# Interface edits in a minibinder against a bacterial DUF1214 domain-containing protein

Target, a bacterial DUF1214 domain-containing protein: MTAAPPVNNLQNGWNVITSGLGDYGTQYFLRAYTTKIGYGANQAVDAVYPNAAVDSEGQPFSGSHRYLLHFDADKMPPVEGFWSLTLYDKKGFLVANPINRYNLGSMKDLTYNADGSLDLLIQADAPADDRSNWLPSPPAGQGFELTFRMYYPKESVVSRSYVMPGVERLD

Starting minibinder: GQEEAEAIAREVLEEVLEELEEEGYEYTLDPNVSVVRRGNELLFKFEPLVYRNGILLADIAVIVVVDDDDN

A model of the two together, with the target as the first chain:
């Protein structure tokens, strides 16, 4: 009765699916749709979608707390294409917020630290200064999950030698 | 070049968006597009916001890859 498939070991709170596009039922098509057209050819787009429901200490995400996802300069997500971080409520819907921001990503206008590292802030309240790296969470008392999408990931993602950094609770 | 490749990518995007509308969804789309070169390919990323009955459901990514040897 309790034999779950042993398909996923958490990496610092992330459930990493390395077989490409996951099957998330009817909402899969709505969250990510990828297609490829070349001059004379179509191909499926390779992608990996780590999902986290807990912080680096294994505690569920809540709008009551502030969180940091930090990438060292030499540990940026290894993609030839794009990466993004999206926040969903526990029902799988995007969360309305005052700035209509539903993801952060490699092609957004992010502020990088002087040493080339990157800090992404997940919290309900706007940060005091630069809001470029702020992903609004639900209000206090409401849970959420994060999906980190890597499109055209390099081999280290597929082989799992690249390890996702954990999402650190700040308070 | 990139202008021709983008036009191709937007035609593919139109087909995807038509399928969404046929399934009963509405969308909004920022007119700007993100593009990255990967060897001889251009990767275009569109991020429509998808609604149903006025309720925001999803932020999806439509990635179109166009072969572009000349630029």
């Amino acid at each position: 009765m309790t034999a779950a498939p042993p398909v996923n070991n958490l990496q610092n709170g992330w459930n990493v699916i390395t077989s490409g596009l996951g099957d998330y039922g009817t909402q899969y098509f709505l969250r990510a749709y990828t297609t490829k057209i070349g001059y004379g050819a179509n191909q499926a787009v390779d992608a990996v979608y780590p999902n986290a429901a807990v912080d680096s200490e294994g505690q569920p995400f809540s709008g009551s707390h502030r969180y940091l996802l930090h990438f060292d300069a030499d540990k940026m997500p290894p993609v030839e294409g794009f990466w993004s971080l999206t926040l969903y409520d526990k029902k799988g819907f995007l969360v309305a917020n005052p700035i209509n921001r539903y993801n952060l990503g490699s092609m957004k206008d992010l502020t990088y630290n002087a040493d080339g590292s990157l800090d992404l802030l997940i919290q309900a309240d706007a940060p005091a200064d630069d809001r470029s790296n702020w992903l609004p969470s639900p209000p206090a008392g409401q849970g959420f999950e994060l999906t980190f999408r890597m499109y055209y990931p390099k081999e280290s993602v597929v082989s799992r030698s690249y390890v996702m950094p954990g999402v650190e609770r700040l308070d | 070049g990139q202008e021709e490749a983008e036009a191709i990518a937007r035609e593919v995007l139109e087909e995807v968006l038509e399928e969404l509308e046929e399934e009963g969804y509405e969308y909004t789309l920022d007119p700007n597009v993100s593009v990255v070169r990967r060897g001889n390919e251009l990767l275009f990323k569109f991020e429509p916001l998808v609604y149903r009955n006025g309720i925001l459901l999803a932020d999806i990514a439509v990635i179109v890859v166009v072969d572009d040897d000349d630029n």

Nothing was measured in the laboratory; all structures and effects on binding are a model's predictions.

## The sheet face near target F82 and Y152

The first variant carried R38E in binder strand 2, where R38 lay against target E80 and Y152 and formed a salt bridge with E80. The result was a large predicted loss, and the binder could no longer be placed reliably. Reversing the charge probably turned attraction to E80 into repulsion.

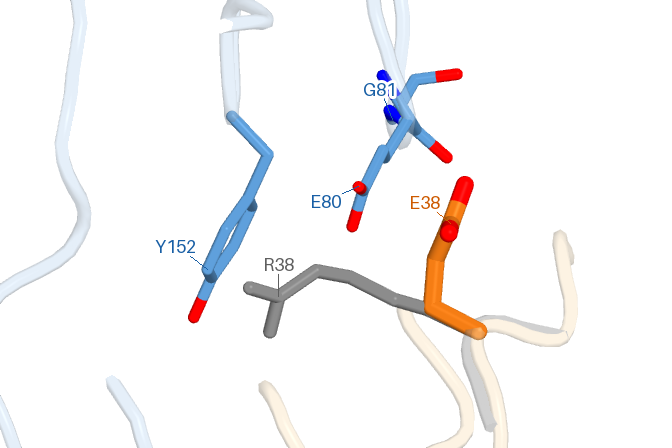
R38E laid onto the earlier pose, with the old side chain gray, the new one orange and target E80, G81 and Y152 blue. Here and below, any dashes link polar atoms that lie close in one sampled model; the text follows the consensus of the predictions, so the two can differ.

Y25F/K45E/V65Y changed a loop residue without steady target contact and two sheet residues. K45 had rested on target F82, while V65 touched target K36 and Y152 and shared a backbone hydrogen bond with I37. The combination was predicted to be strongly deleterious, leaving the binding mode uncertain. A carboxylate beside an aromatic ring or crowding by tyrosine could have been responsible.

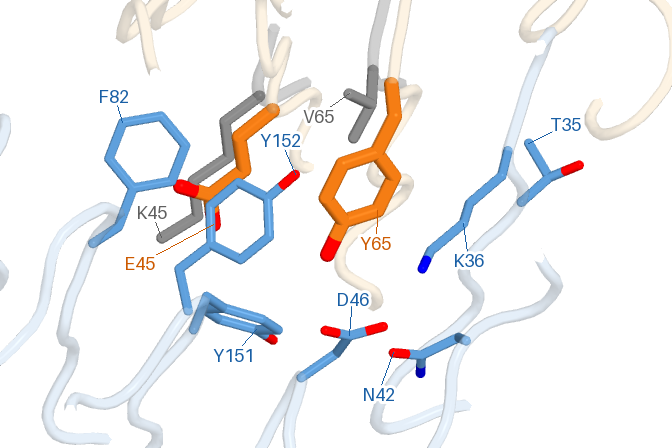
V65Y and K45E near target K36, F82, Y151 and Y152.

## Helix 1 and strands 4 to 6

In I8A/L56S/I60V, the original I8 contacted target Y39, L56 lay against target L94 and Y102, and I60 grazed target R31. These edits were expected to hurt, and no dependable complex emerged. All three shortened hydrophobic side chains, so reduced nonpolar packing was a plausible cause.

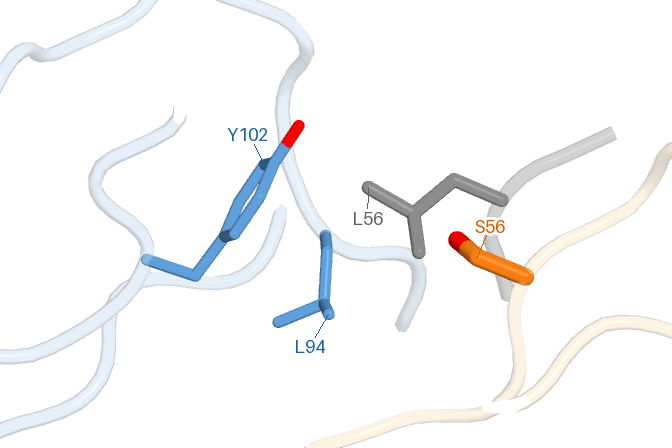
L56S beside target L94 and Y102.

L20W/V62M/V66W replaced L20, which had no lasting target contact, V62, which brushed target Y33, and V66, whose backbone bonded to that of target I37. A predicted loss followed, with no well-defined placement. Two bulky tryptophans may have been hard to accommodate without disturbing the fold or the backbone pairing.

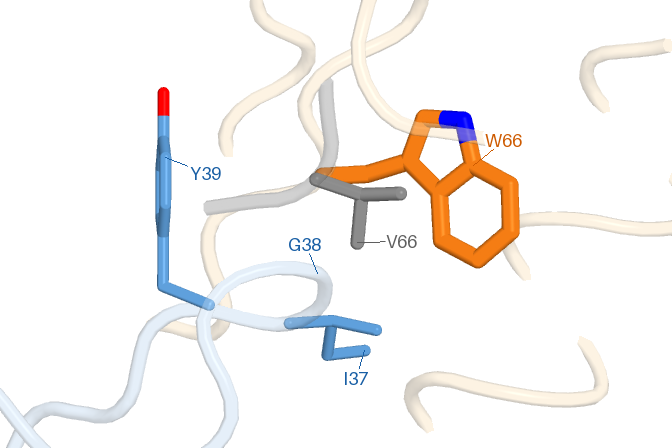
V66W with target I37, G38 and Y39.

V50I/L57Y paired an edit at V50, which did not steadily touch the target, with one at L57, which leaned on target F93. It was predicted to be neutral and was not kept. I50 made no stable contact, Y57 only skimmed F93, and binder S34 gained contact with target F82. These small changes may have offset one another.

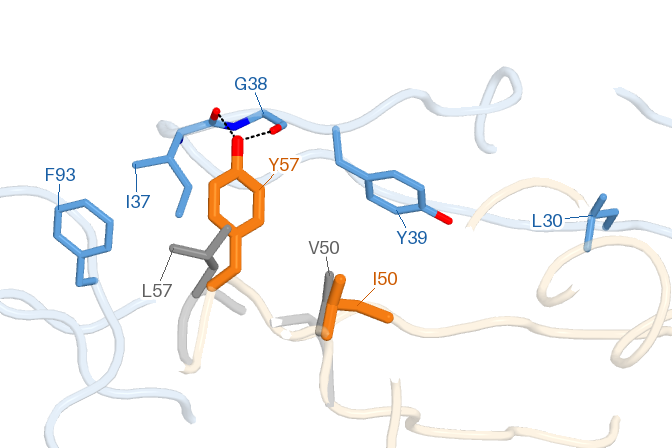
L57Y and V50I with target L30, I37, Y39 and F93.

Before L49V/V64Y, binder L49 sat against target Y102, and V64 lightly touched target T35 and I37. The pair gave a predicted gain and became the best design so far. V49 still met Y102, and Y64 only grazed I37, but the binder shifted, bringing its L56 onto target A96 and its L57 onto target L30. The benefit may have come from this repositioning, although neither edit could be credited alone.

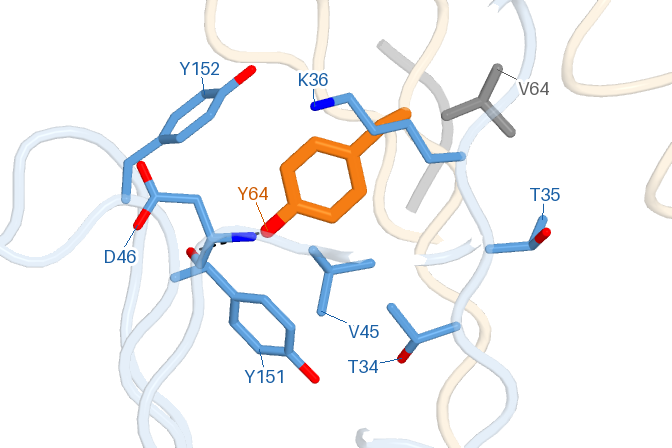
V64Y near target T34, T35, K36 and Y152.

## Strand 6 and the neighboring sheet

V16I/L57Y/I63H was built on the L49V/V64Y design. There, V16 contacted target Y33, L57 lay against target L30 and F93, and I63 just reached target I37. The edits were expected to hurt severely, and the complex was poorly defined. Since L57Y had appeared in a neutral variant, suspicion fell more on the polar H63 or the larger I16, though the binder had moved in the meantime.

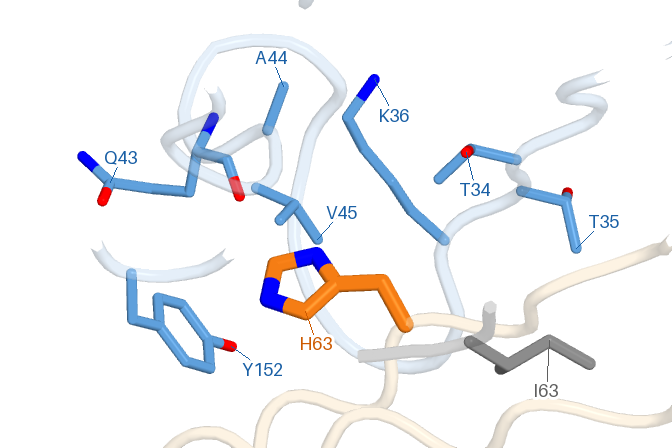
I63H among target T34, T35, K36, V45 and Y152.

S34F/E47K/I60A altered S34, which touched target M107, E47, which formed a salt bridge with target K108, and I60, which brushed target Y33. The predicted loss was large, with no reliable binding mode. E47K likely set two positive charges against each other, but the added bulk at binder position 34 or the truncation at 60 could also have contributed.

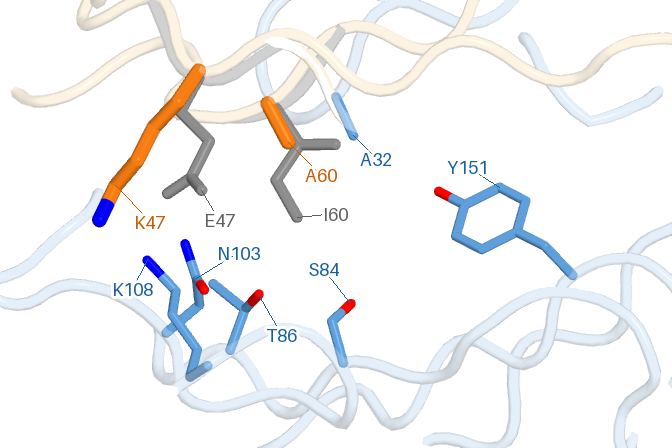
I60A and E47K laid onto the earlier pose, with target A32, N103, K108 and Y151.

K45T changed only the strand 3 lysine that rested on target F82. It was predicted to be highly deleterious, and the binder's position became uncertain. Lysine's long hydrocarbon stem can cover an aromatic ring, and the short, polar threonine probably offered too little nonpolar surface to replace it.

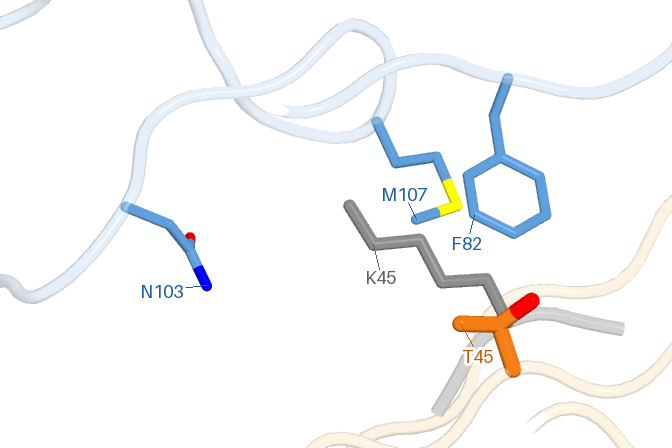
K45T with target F82, N103 and M107.

A61G removed the methyl group of a strand 6 residue in marginal contact with target Y33. This brought a large predicted loss and no trustworthy placement. So faint a contact did not explain the result; glycine's flexibility may instead have destabilized the strand.

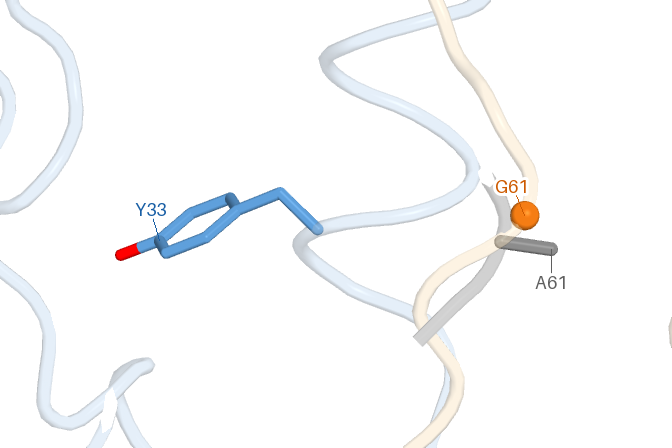
A61G beside target Y33.

L42R/L57M replaced L42, a strand 3 residue with no steady target partner, and L57, which touched target L30 and F93. The variant was expected to hurt greatly and yielded no settled complex. Arginine might have disrupted the binder's own packing, or the flexible methionine might have fitted the target less well.

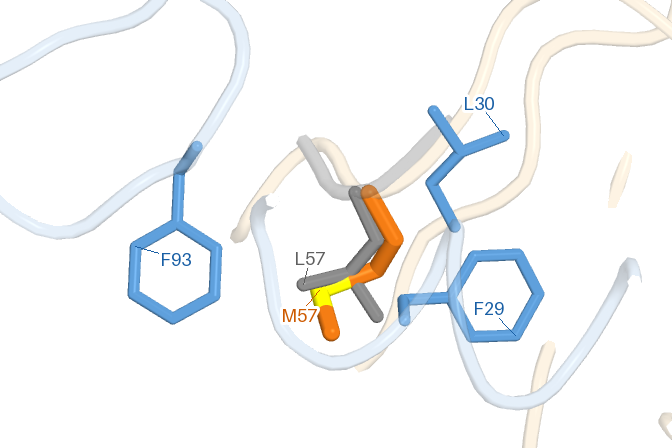
L57M near target F29, L30 and F93.

V62F/I63T edited adjacent strand 6 residues, of which V62 lacked stable target contact and I63 grazed target I37. The outcome was a large predicted loss, without a dependable binding mode. In the starting design, I63 had nestled against target T34, F82 and Y151, suggesting that a polar replacement suited this largely aromatic patch poorly. The bulk of F62 was another possible cause.

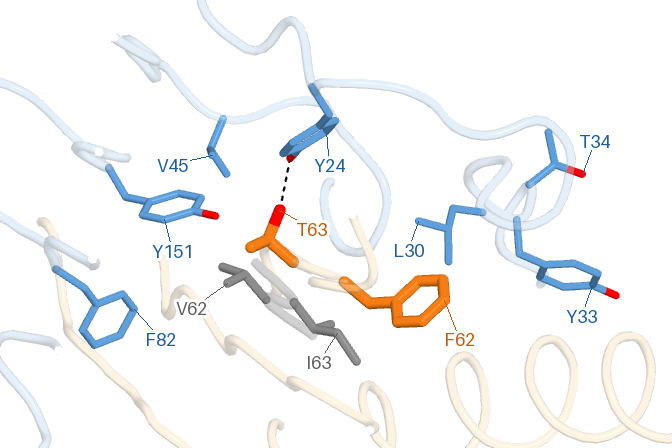
I63T and V62F with target Y33, T34, V45, F82 and Y151.

V12M/V62Y/I63N changed the same two residues together with V12 in helix 1, which also lightly touched target I37. It was predicted to be strongly deleterious, and no clear placement resulted. All three variants with a more polar residue at binder position 63 thus fared badly, consistent with a hydrophobic preference, although none isolated that edit.

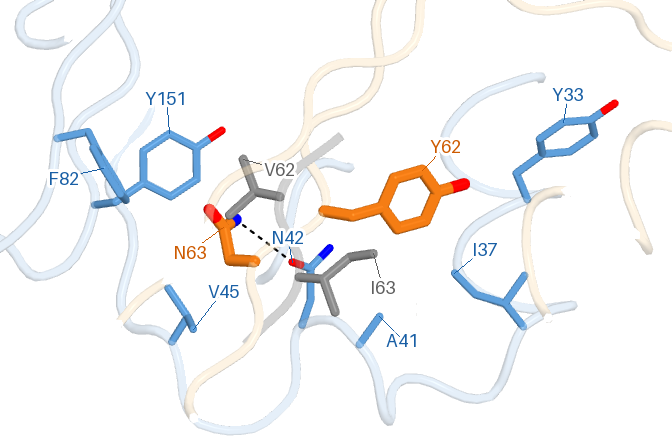
I63N and V62Y with target Y33, I37, V45, F82 and Y151.

## Strand 5 and the surface around target F93

In L20I/R38Q/L57A, the original L20 skimmed target L30, R38 lay on target E80 and Y152, and L57 covered target L30 and F93. A large loss was predicted, and the interface could not be modelled with confidence. Removing the positive charge near E80 and most of the side chain near F93 may have weakened two separate patches.

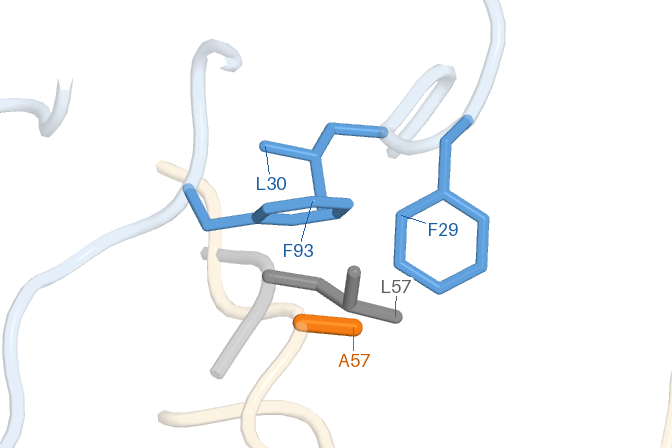
L57A beside target F29, L30 and F93.

D59Q replaced a strand 5 aspartate that hydrogen-bonded to target N103. This single edit was predicted to be beneficial and joined L49V/V64Y in the best design so far. Q59 kept the bond to N103, and a backbone hydrogen bond appeared between binder L57 and target L94. The longer, uncharged amide probably preserved the polar contact while letting the strand settle against the target's backbone.

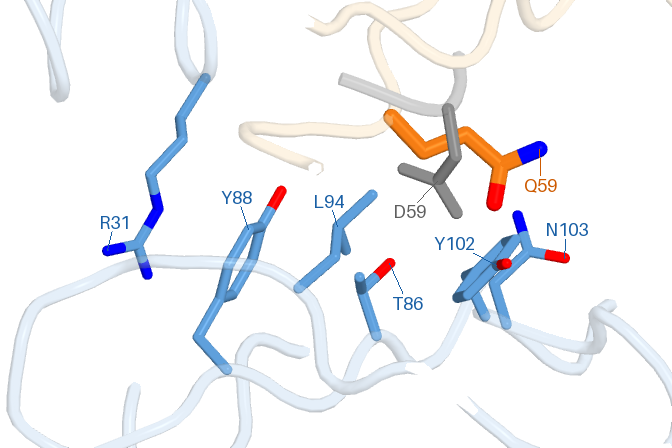
D59Q with target Y88, L94, Y102 and N103.

Q2R/K45V/L57H followed. Q2 in helix 1 had no persistent target contact, K45 rested on target F82, and L57 touched target L30 and F93 while bonding to the L94 backbone. The edits were expected to help, and all three were carried forward.

R2 made no steady contact, V45 reached both target F82 and M107, and H57 lay against F93. The backbone bond to target L94 passed to binder L56, which also packed against that residue, and binder I55 met F93. Binder S34 and V36 lost contact with F82. Valine resembles threonine in shape but has a methyl in place of the hydroxyl, so the contrast with K45T suggested that nonpolar surface mattered more than length or charge. Its contribution was not isolated, however.

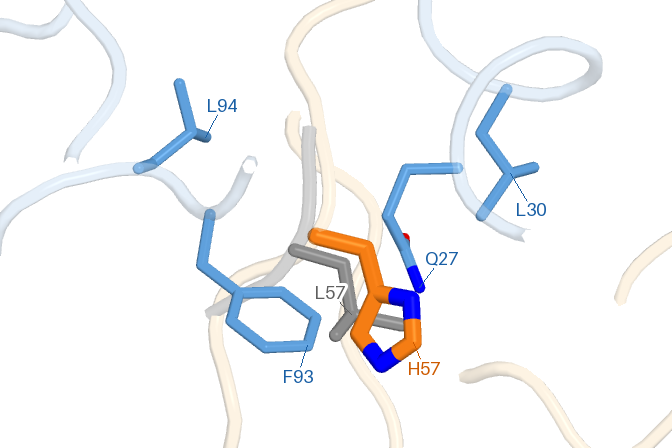
L57H among target Q27, L30, F93 and L94.

H57L/Y64I restored leucine where H57 touched target F93 and replaced Y64, which brushed target T35 and I37. The pair was predicted to be neutral and was not adopted. L57 contacted F93 and regained its backbone bond to target L94, while I64 grazed T35. Binder L43 and I55 lost their respective contacts with target F82 and F93, perhaps cancelling any benefit. Neither H57 nor Y64 appeared essential.

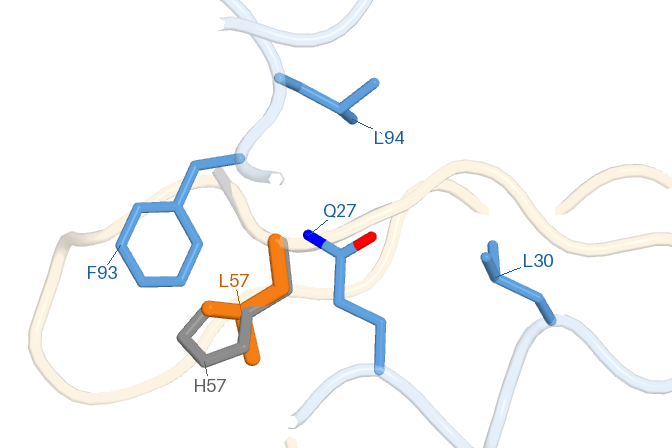
H57L with target Q27, L30, F93 and L94.

## The interface as a whole

The best design overall carried Q2R/K45V/L49V/L57H/D59Q/V64Y. It showed a large predicted gain over the start, and its interface was modelled with confidence.

Final sequence: GREEAEAIAREVLEEVLEELEEEGYEYTLDPNVSVVRRGNELLFVFEPVVYRNGILHAQIAVIYVVDDDDN

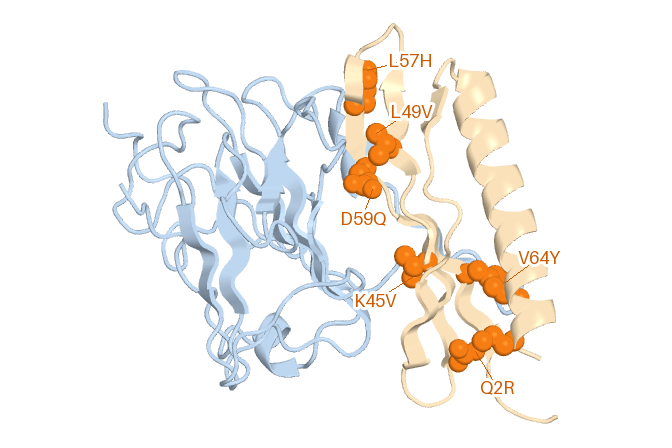
The final complex, with the target pale blue, the binder pale orange and side chains that differ from the start as orange spheres.

The predictions favored a largely nonpolar sheet face over target F82, M107, Y151 and Y152, supplied by binder V36, L43, V45, A61 and I63, with the small S34 alongside. A second patch placed binder V49 and L56 on target Y102, I55 and H57 on target F93, and V50 and I60 on target L30, supported by backbone pairing between strand 5 and target L94. Binder position 57 accepted leucine or histidine. From helix 1, the compact V12 and V16 covered target I37 and Y33.

Around this packing, the favored designs kept complementary polar groups: arginine at binder position 38 for target E80, glutamate at 47 for target K108 and N103, and glutamine in preference to aspartate at 59 for N103. Single edits argued against a negative charge at binder position 38, threonine at 45 and glycine at 61. Less directly, the predictions for combined edits disfavored lysine at 47, polar residues at 63, truncation at 56 or 57, and bulky aromatics at 62, 65 or 66.